Nanobody design against a Flammeovirga lipoyl domain-containing protein

Target, the Flammeovirga protein or one domain of it: MIGKLLKSIFGTGDDTKIEERPKRTNYHRNEPPSTIIMPRISDDITSCKIVEWKIKVGDKIDVGSIVAEVDTNKATFEIESYEFGTVLHITNKKEIDIDEMMCIIGNPDDDISPLLND

Starting nanobody, numbered sequentially along the chain: QVQLQESGGGLVQAGGSLRLSCAASGRTFRIPAMGWFRQAPGKEREFVAAVRWSTGSTYYADSVKGRFTISRDNAKNTVFLQMNSLKPEDTAVYYCAGANVVASLRSQEIYLYWGKGTQVTVSS

Computed backbone of the complex, before any changes:
């Protein structure tokens, strides 16, 4: 079946065998601020449009926290954080290329100017 | 560059059990979604099971519910498929798959990374 593309129905799996993950109680990082970048989704997708940010500057987030819903021509997806910490900056772009910065995670007093120098 | 490696396939009699493993290596810290698909000779690849890393939520094809269990190792990028009460129609190449995004985990189109597969043969 060549070229059949099913529009994905957003399904998060919500009613069975959910494994509990310990809730983070300390969001202080011992590492410099880090960026969350737009991940590679498939070989033919070069950018994604932001449908909805699920975070705001000042939020405390953990690994696995949902950062945004994004759209492609094929479906809507959720982007998960791979960092814990405080959200320091969110790009104002509405369409973000693969590997481009989406947001910056760090400690509230971090200097993020080097990460914004473009 | 994520690489997926399946293991645990083989020959088993109907009614028996097998446990498949899939280890992920490469630069990705944790893969948000991992799953199993299978393809029997002359048939299309079909969904078997998937798990979302962050919540542990699991999803199963109707044909395997109650017989197969997907699980993950919290310390590693490794998923398992415990296959019980195997039937001859479960005979297939089983593929491990991974996705960097969360959407319908039953749809093979969201999976970017694929293993080379491991053969499972269930004799009657």

Every structure and outcome here is computed, so effects on binding are plausible estimates rather than measurements.

1. Problem: In the binder's CDR3, Asn100 rests on target Pro39 and hydrogen-bonds to the backbone of target Arg40, while Ile110 has no steady partner. What follows from Asn100 to Trp with Ile110 to Asn? Solution: The variant ranks lower than its parent, the best design so far, and has no reliable pose. Tryptophan may be too bulky here, but either mutation could be responsible.

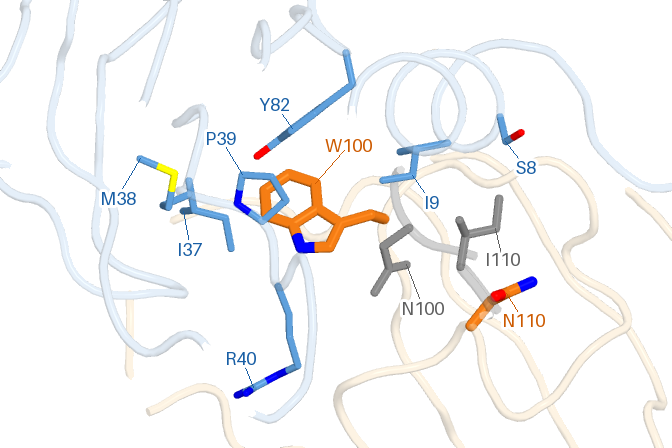
Asn100 to Trp and Ile110 to Asn, with target Pro39 and Arg40; old side chains are gray, new ones orange and target residues blue. Each close-up shows one of several predicted models, with close polar atoms joined by dashes; the text follows the consensus of the predictions, so the two can differ.

2. Problem: How does Asn100 to Glu fare at that same contact with target Pro39 and Arg40? Solution: The ranking is essentially unchanged. In a shifted pose, glutamate keeps the hydrogen bond and lies against target Arg40, but nearby target Asp99 may repel it.

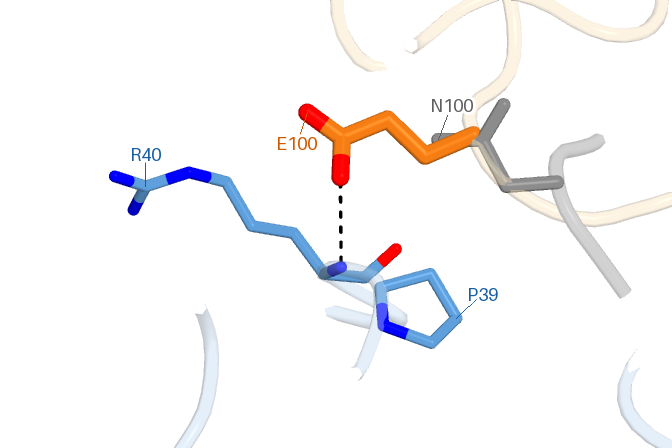
Asn100 to Glu, with target Pro39 and Arg40.

3. Problem: Neither Ser57 in CDR2 nor Ile110 touches the target steadily. What do Ser57 to Glu and Ile110 to Tyr do? Solution: This variant ranks higher and becomes the parent. Tyr110 meets target Phe77 and Glu57 grazes target Gly13, though binder Val102 leaves target Glu80. Aromatic packing is a plausible gain, but the pair shares the credit.

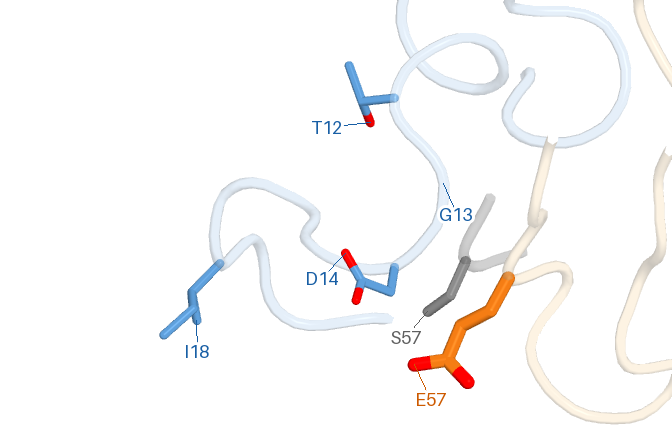
Ser57 to Glu, with target Gly13 and Asp14.

4. Problem: Gly56 in CDR2 has no steady contact, and Tyr110 lies on target Phe77. What about Gly56 to His with Tyr110 to Phe? Solution: The variant ties with the parent, roughly. The pose moves, His56 reaches target Glu19 and Arg21, and Phe110 touches target Lys74 and Phe77. The ring may matter more than tyrosine's hydroxyl.

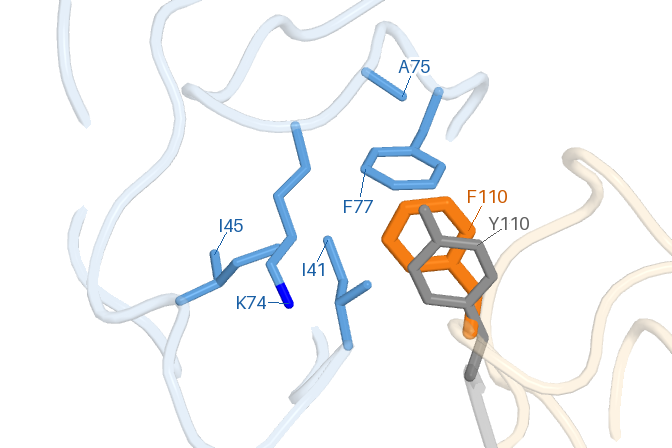
Tyr110 to Phe, with target Lys74 and Phe77.

5. Problem: Ser54 in CDR2 touches target Val63 and hydrogen-bonds to target Glu80. What comes of Ser54 to Tyr? Solution: It ranks about level. In an altered pose, tyrosine covers target Val63 and Gly64 without the hydrogen bond, perhaps an even trade.

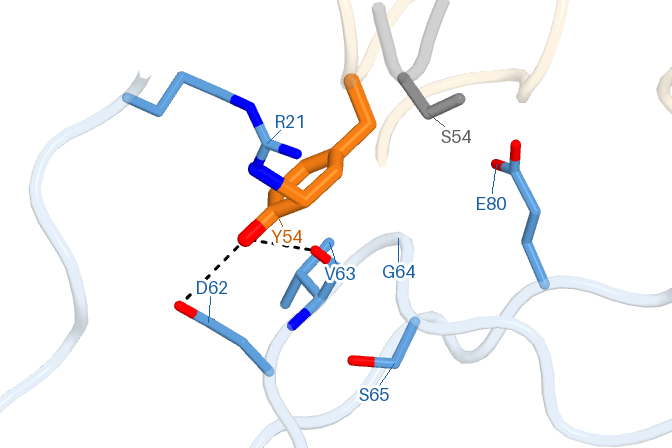
Ser54 to Tyr, with target Val63, Gly64 and Glu80.

6. Problem: Arg27 in CDR1 only brushes target Ile37. Does Arg27 to Phe matter? Solution: The ranking holds steady. Phenylalanine finds no lasting partner, suggesting a peripheral position, although the pose shifts and binder Arg52 gains a salt bridge to target Glu78.

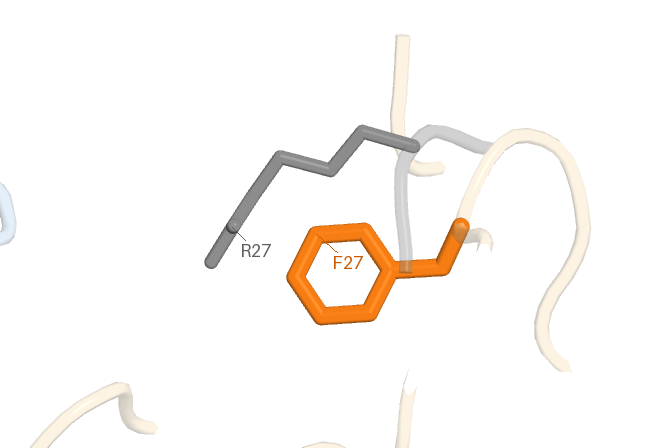
Arg27 to Phe, with the old binder overlaid on the new pose and no target residue near enough to draw.

7. Problem: Thr58 in CDR2 lacks a steady target contact. What does removing a methyl group, Thr58 to Ser, do? Solution: The variant outperforms the parent in silico and replaces it. The pose shifts, but serine merely skims target Thr16, so the contacts do not explain the gain.

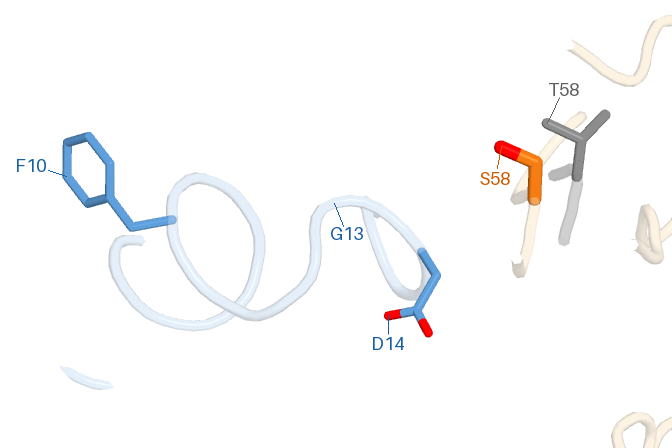
Thr58 to Ser, with target Phe10, Gly13 and Asp14.

8. Problem: In CDR3, Val101 sits against target Ile41 and Phe77, and Glu109 forms a salt bridge with target Lys74. How do Val101 to Arg and Glu109 to Gln fare? Solution: They rank far lower, with no dependable pose. Putting a charge on a hydrophobic patch and removing a salt bridge could both contribute.

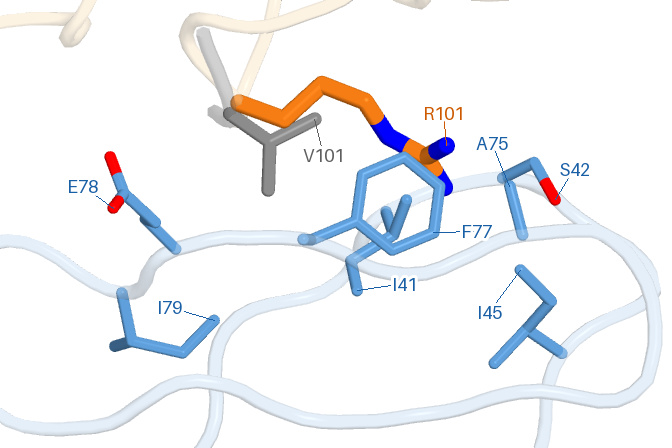
Val101 to Arg, overlaid on the parent's pose, with target Ile41 and Phe77.

9. Problem: Thr55 in CDR2 grazes target Ile18, and Tyr110 rests on target Phe77. What is the effect of Thr55 to Gly with Tyr110 to Val? Solution: The variant badly underperforms in silico, and its placement is uncertain. Glycine may loosen the loop, and valine offers less packing surface than tyrosine.

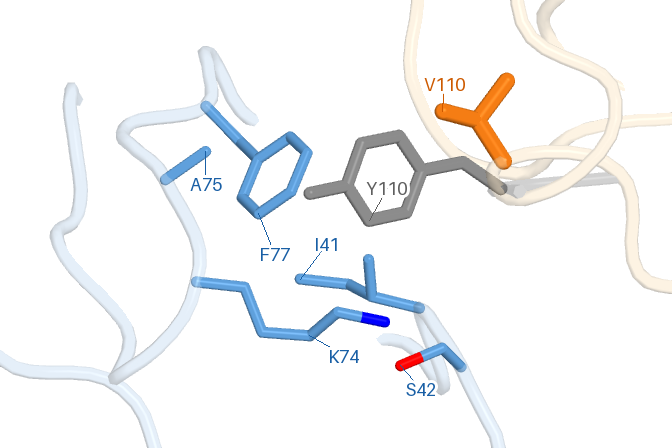
Tyr110 to Val, overlaid on the parent's pose, with target Ile41 and Phe77.

10. Problem: Glu57 and Ser58 lightly touch target Lys17 and Thr16, respectively. What happens on reverting both, Glu57 to Ser and Ser58 to Thr? Solution: The reversion ranks lower. Ser57 still brushes target Lys17, and Thr58 skims target Asp14 and Asp15. These faint contacts explain little, but the result agrees with variant 7.

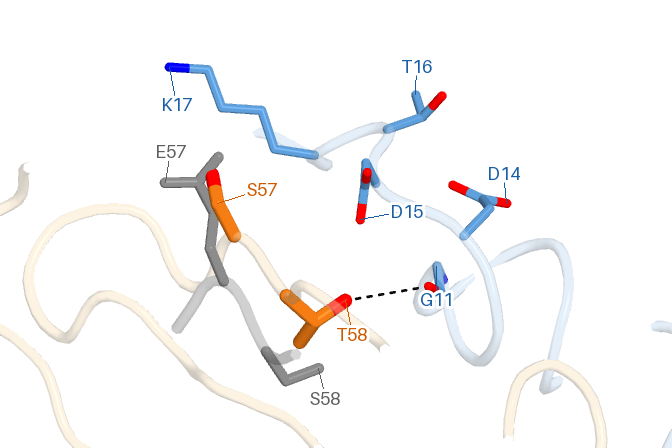
Ser58 to Thr and Glu57 to Ser, with target Asp14 through Lys17.

11. Problem: Thr55 has only its slight contact with target Ile18. How does Thr55 to Gly do alone? Solution: It ranks far lower. Gly55 gains a backbone hydrogen bond with target Glu19, but the pose shifts, parting binder Phe29 from target Tyr82 and binder Ser54 from target Arg21. Threonine may help hold CDR2 in shape.

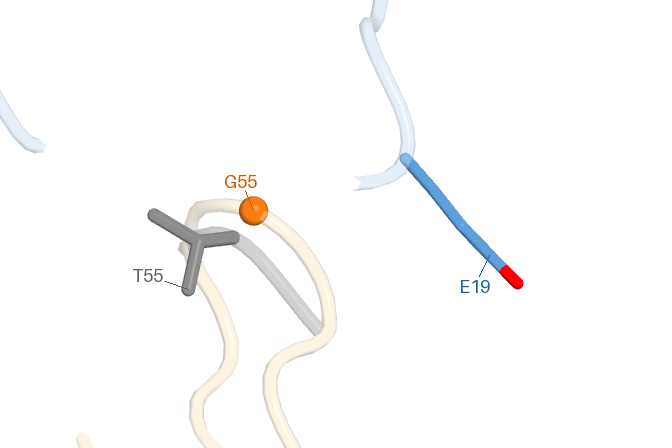
Thr55 to Gly, with target Glu19.

12. Problem: Tyr110 leans on target Phe77. What does Tyr110 to Asn do? Solution: The variant falls far below the parent, and no trustworthy pose emerges. A small polar amide is probably a poor partner for the target's ring.

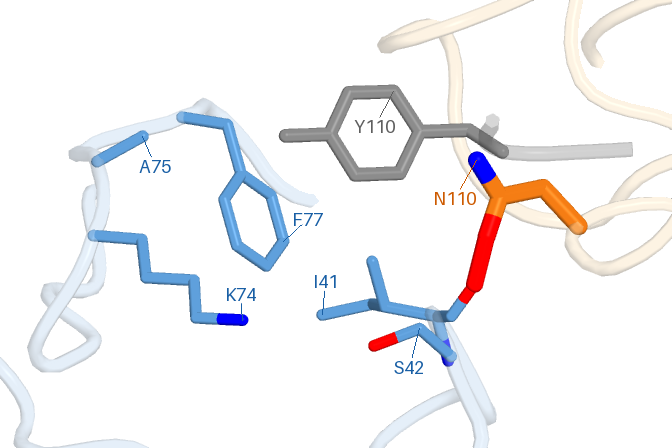
Tyr110 to Asn, with target Ile41 and Phe77.

13. Problem: Neither Tyr59 in CDR2 nor Ser104 in CDR3 has a steady partner. What results from Tyr59 to Gly with Ser104 to Trp? Solution: The pair ranks higher and is carried forward. In a shifted pose, Trp104 lies on target Ala75 and Phe77, displacing binder Ala103's packing, and hydrogen-bonds to the backbones of target Ile9 and Thr76. Gly59 grazes target Ile9 and Phe10, while binder Phe47 and Arg52 gain contacts with these residues. Tryptophan may fill a hydrophobic gap while glycine makes room, though neither is tested alone.

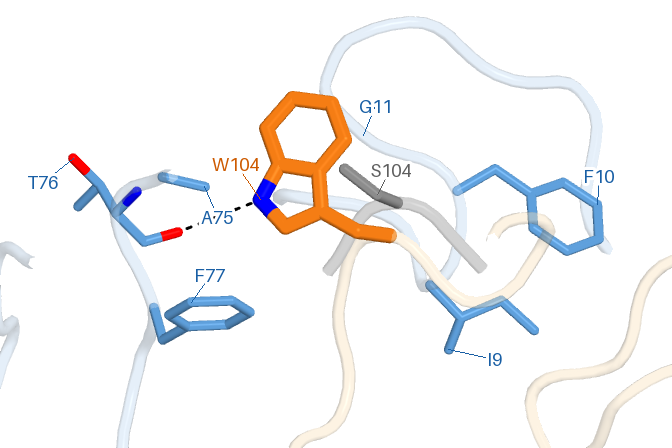
Ser104 to Trp, with target Ile9, Ala75, Thr76 and Phe77.

14. Problem: Tyr110 now spans target Ile41, Ser42 and Phe77. How does Tyr110 to Ile compare? Solution: It underperforms in silico. Isoleucine keeps only target Phe77, and binder Glu57 loses its hold on target Ser8 and Ile9. A broad ring seems to cover this patch better than a branched chain.

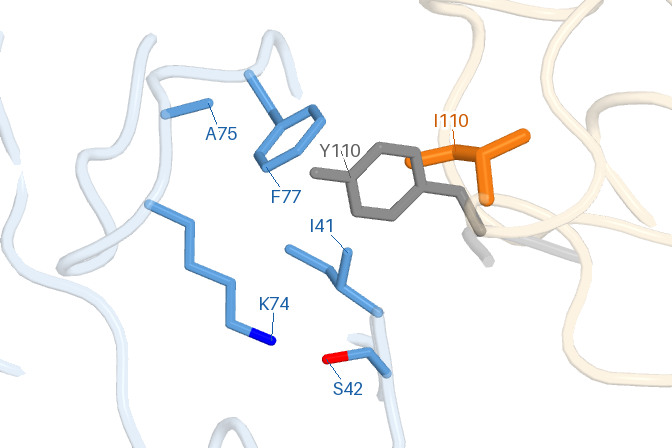
Tyr110 to Ile, with target Ile41, Ser42 and Phe77.

15. Problem: Asn100 engages target Pro39 and Arg40, while Ala103 in CDR3 brushes target Ser8, Ile9 and Phe77. What about Asn100 to Glu with Ala103 to Leu? Solution: The variant ranks lower. Glu100 keeps the hydrogen bond and Leu103 meets target Phe77, but binder Glu57 loses its bond to target Thr16. Since Glu100 was neutral in an earlier parent, crowding by leucine is a possible, unproven cause.

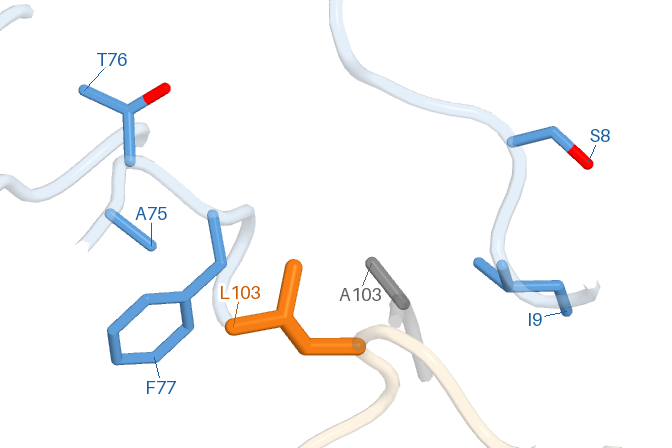
Ala103 to Leu, with target Ser8, Ile9 and Phe77.

16. Problem: Glu57 nestles among target Ser8, Ile9, Thr16 and Ile18, hydrogen-bonding to Thr16 and the Ile9 backbone, and Tyr110 covers target Ile41, Ser42 and Phe77. What follows from Glu57 to Arg with Tyr110 to Val? Solution: The result is a far lower rank. Arg57 touches only target Phe10, and Val110 only target Phe77. Arginine's side chain cannot accept hydrogen bonds as glutamate's does, and the lost ring probably adds to the cost.

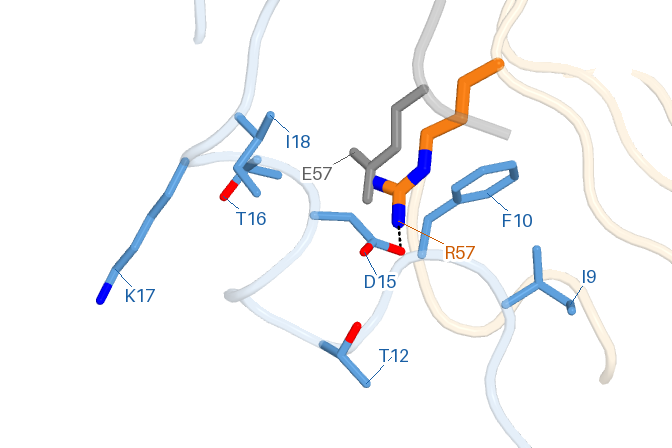
Glu57 to Arg, with target Ile9, Phe10, Thr16 and Ile18.

17. Problem: Val102 in CDR3 rests against target Glu80. How does Val102 to Tyr fare? Solution: It ranks below the parent. Tyrosine reaches target Ile66 and hydrogen-bonds to target Glu78, but binder Glu57 loses target Ser8 and Thr16. The added bulk may disturb the fit nearby.

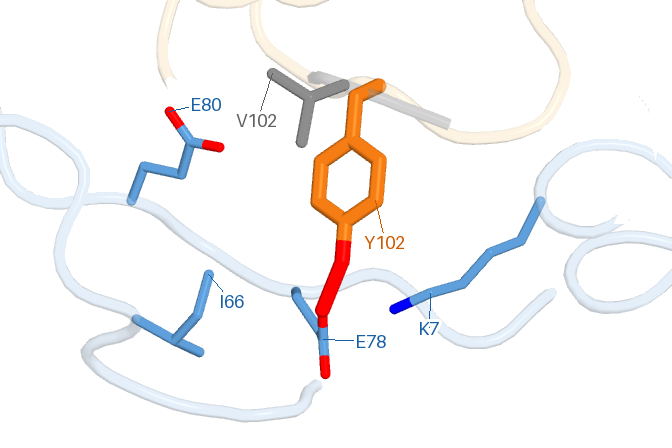
Val102 to Tyr, with target Ile66, Glu78 and Glu80.

18. Problem: Thr55 now shares a backbone hydrogen bond with target Glu19, and Leu112 in CDR3 lies along target Arg40, Ile41 and Ser42. What do Thr55 to Val and Leu112 to Phe do? Solution: Together they underperform in silico. Both keep their contacts and Val55 adds target Arg21, but binder Arg106 loses its salt bridge to target Asp14, and binder Tyr110 leaves target Ser42. The larger ring may nudge CDR3, or threonine's hydroxyl may be missed.

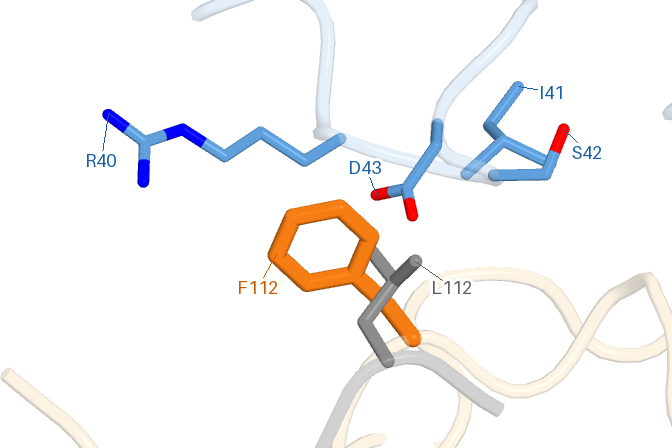
Leu112 to Phe, with target Arg40, Ile41 and Ser42.

The best design is variant 13, carrying Ser57 to Glu, Thr58 to Ser, Tyr59 to Gly, Ser104 to Trp and Ile110 to Tyr. It ranks far higher than the start, and its predicted interface is moderately confident.

Final sequence: QVQLQESGGGLVQAGGSLRLSCAASGRTFRIPAMGWFRQAPGKEREFVAAVRWSTGESGYADSVKGRFTISRDNAKNTVFLQMNSLKPEDTAVYYCAGANVVAWLRSQEYYLYWGKGTQVTVSS

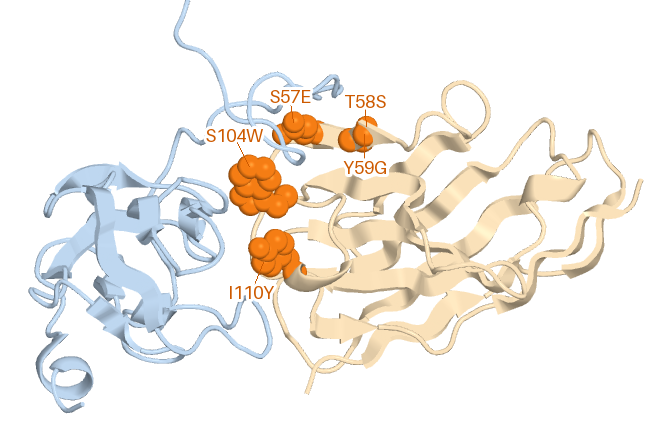
The final complex, with the target pale blue, the binder pale orange and mutated side chains as orange spheres.

The predictions favor a CDR3 that covers target Ile41 and Phe77 with hydrophobic side chains: Val101, Trp104 and Leu112, plus an aromatic ring at binder position 110, the best-supported preference. Binder Asn100 bonds to the backbone of target Arg40. Salt bridges link binder Arg52, Arg106 and Glu109 to target Glu80, Asp14 and Lys74, respectively, though none is tested alone.

Along the target's N-terminal stretch, the predictions favor a hydrogen-bond acceptor at binder position 57, threonine at 55 and serine at 58, with Gly59 accompanying Trp104. They disfavor glycine at 55, small or branched residues at 110 and a bulky ring at 102. Paired mutations also argue, less firmly, against arginine at 57 or 101 and extra bulk at 100, 103 or 112.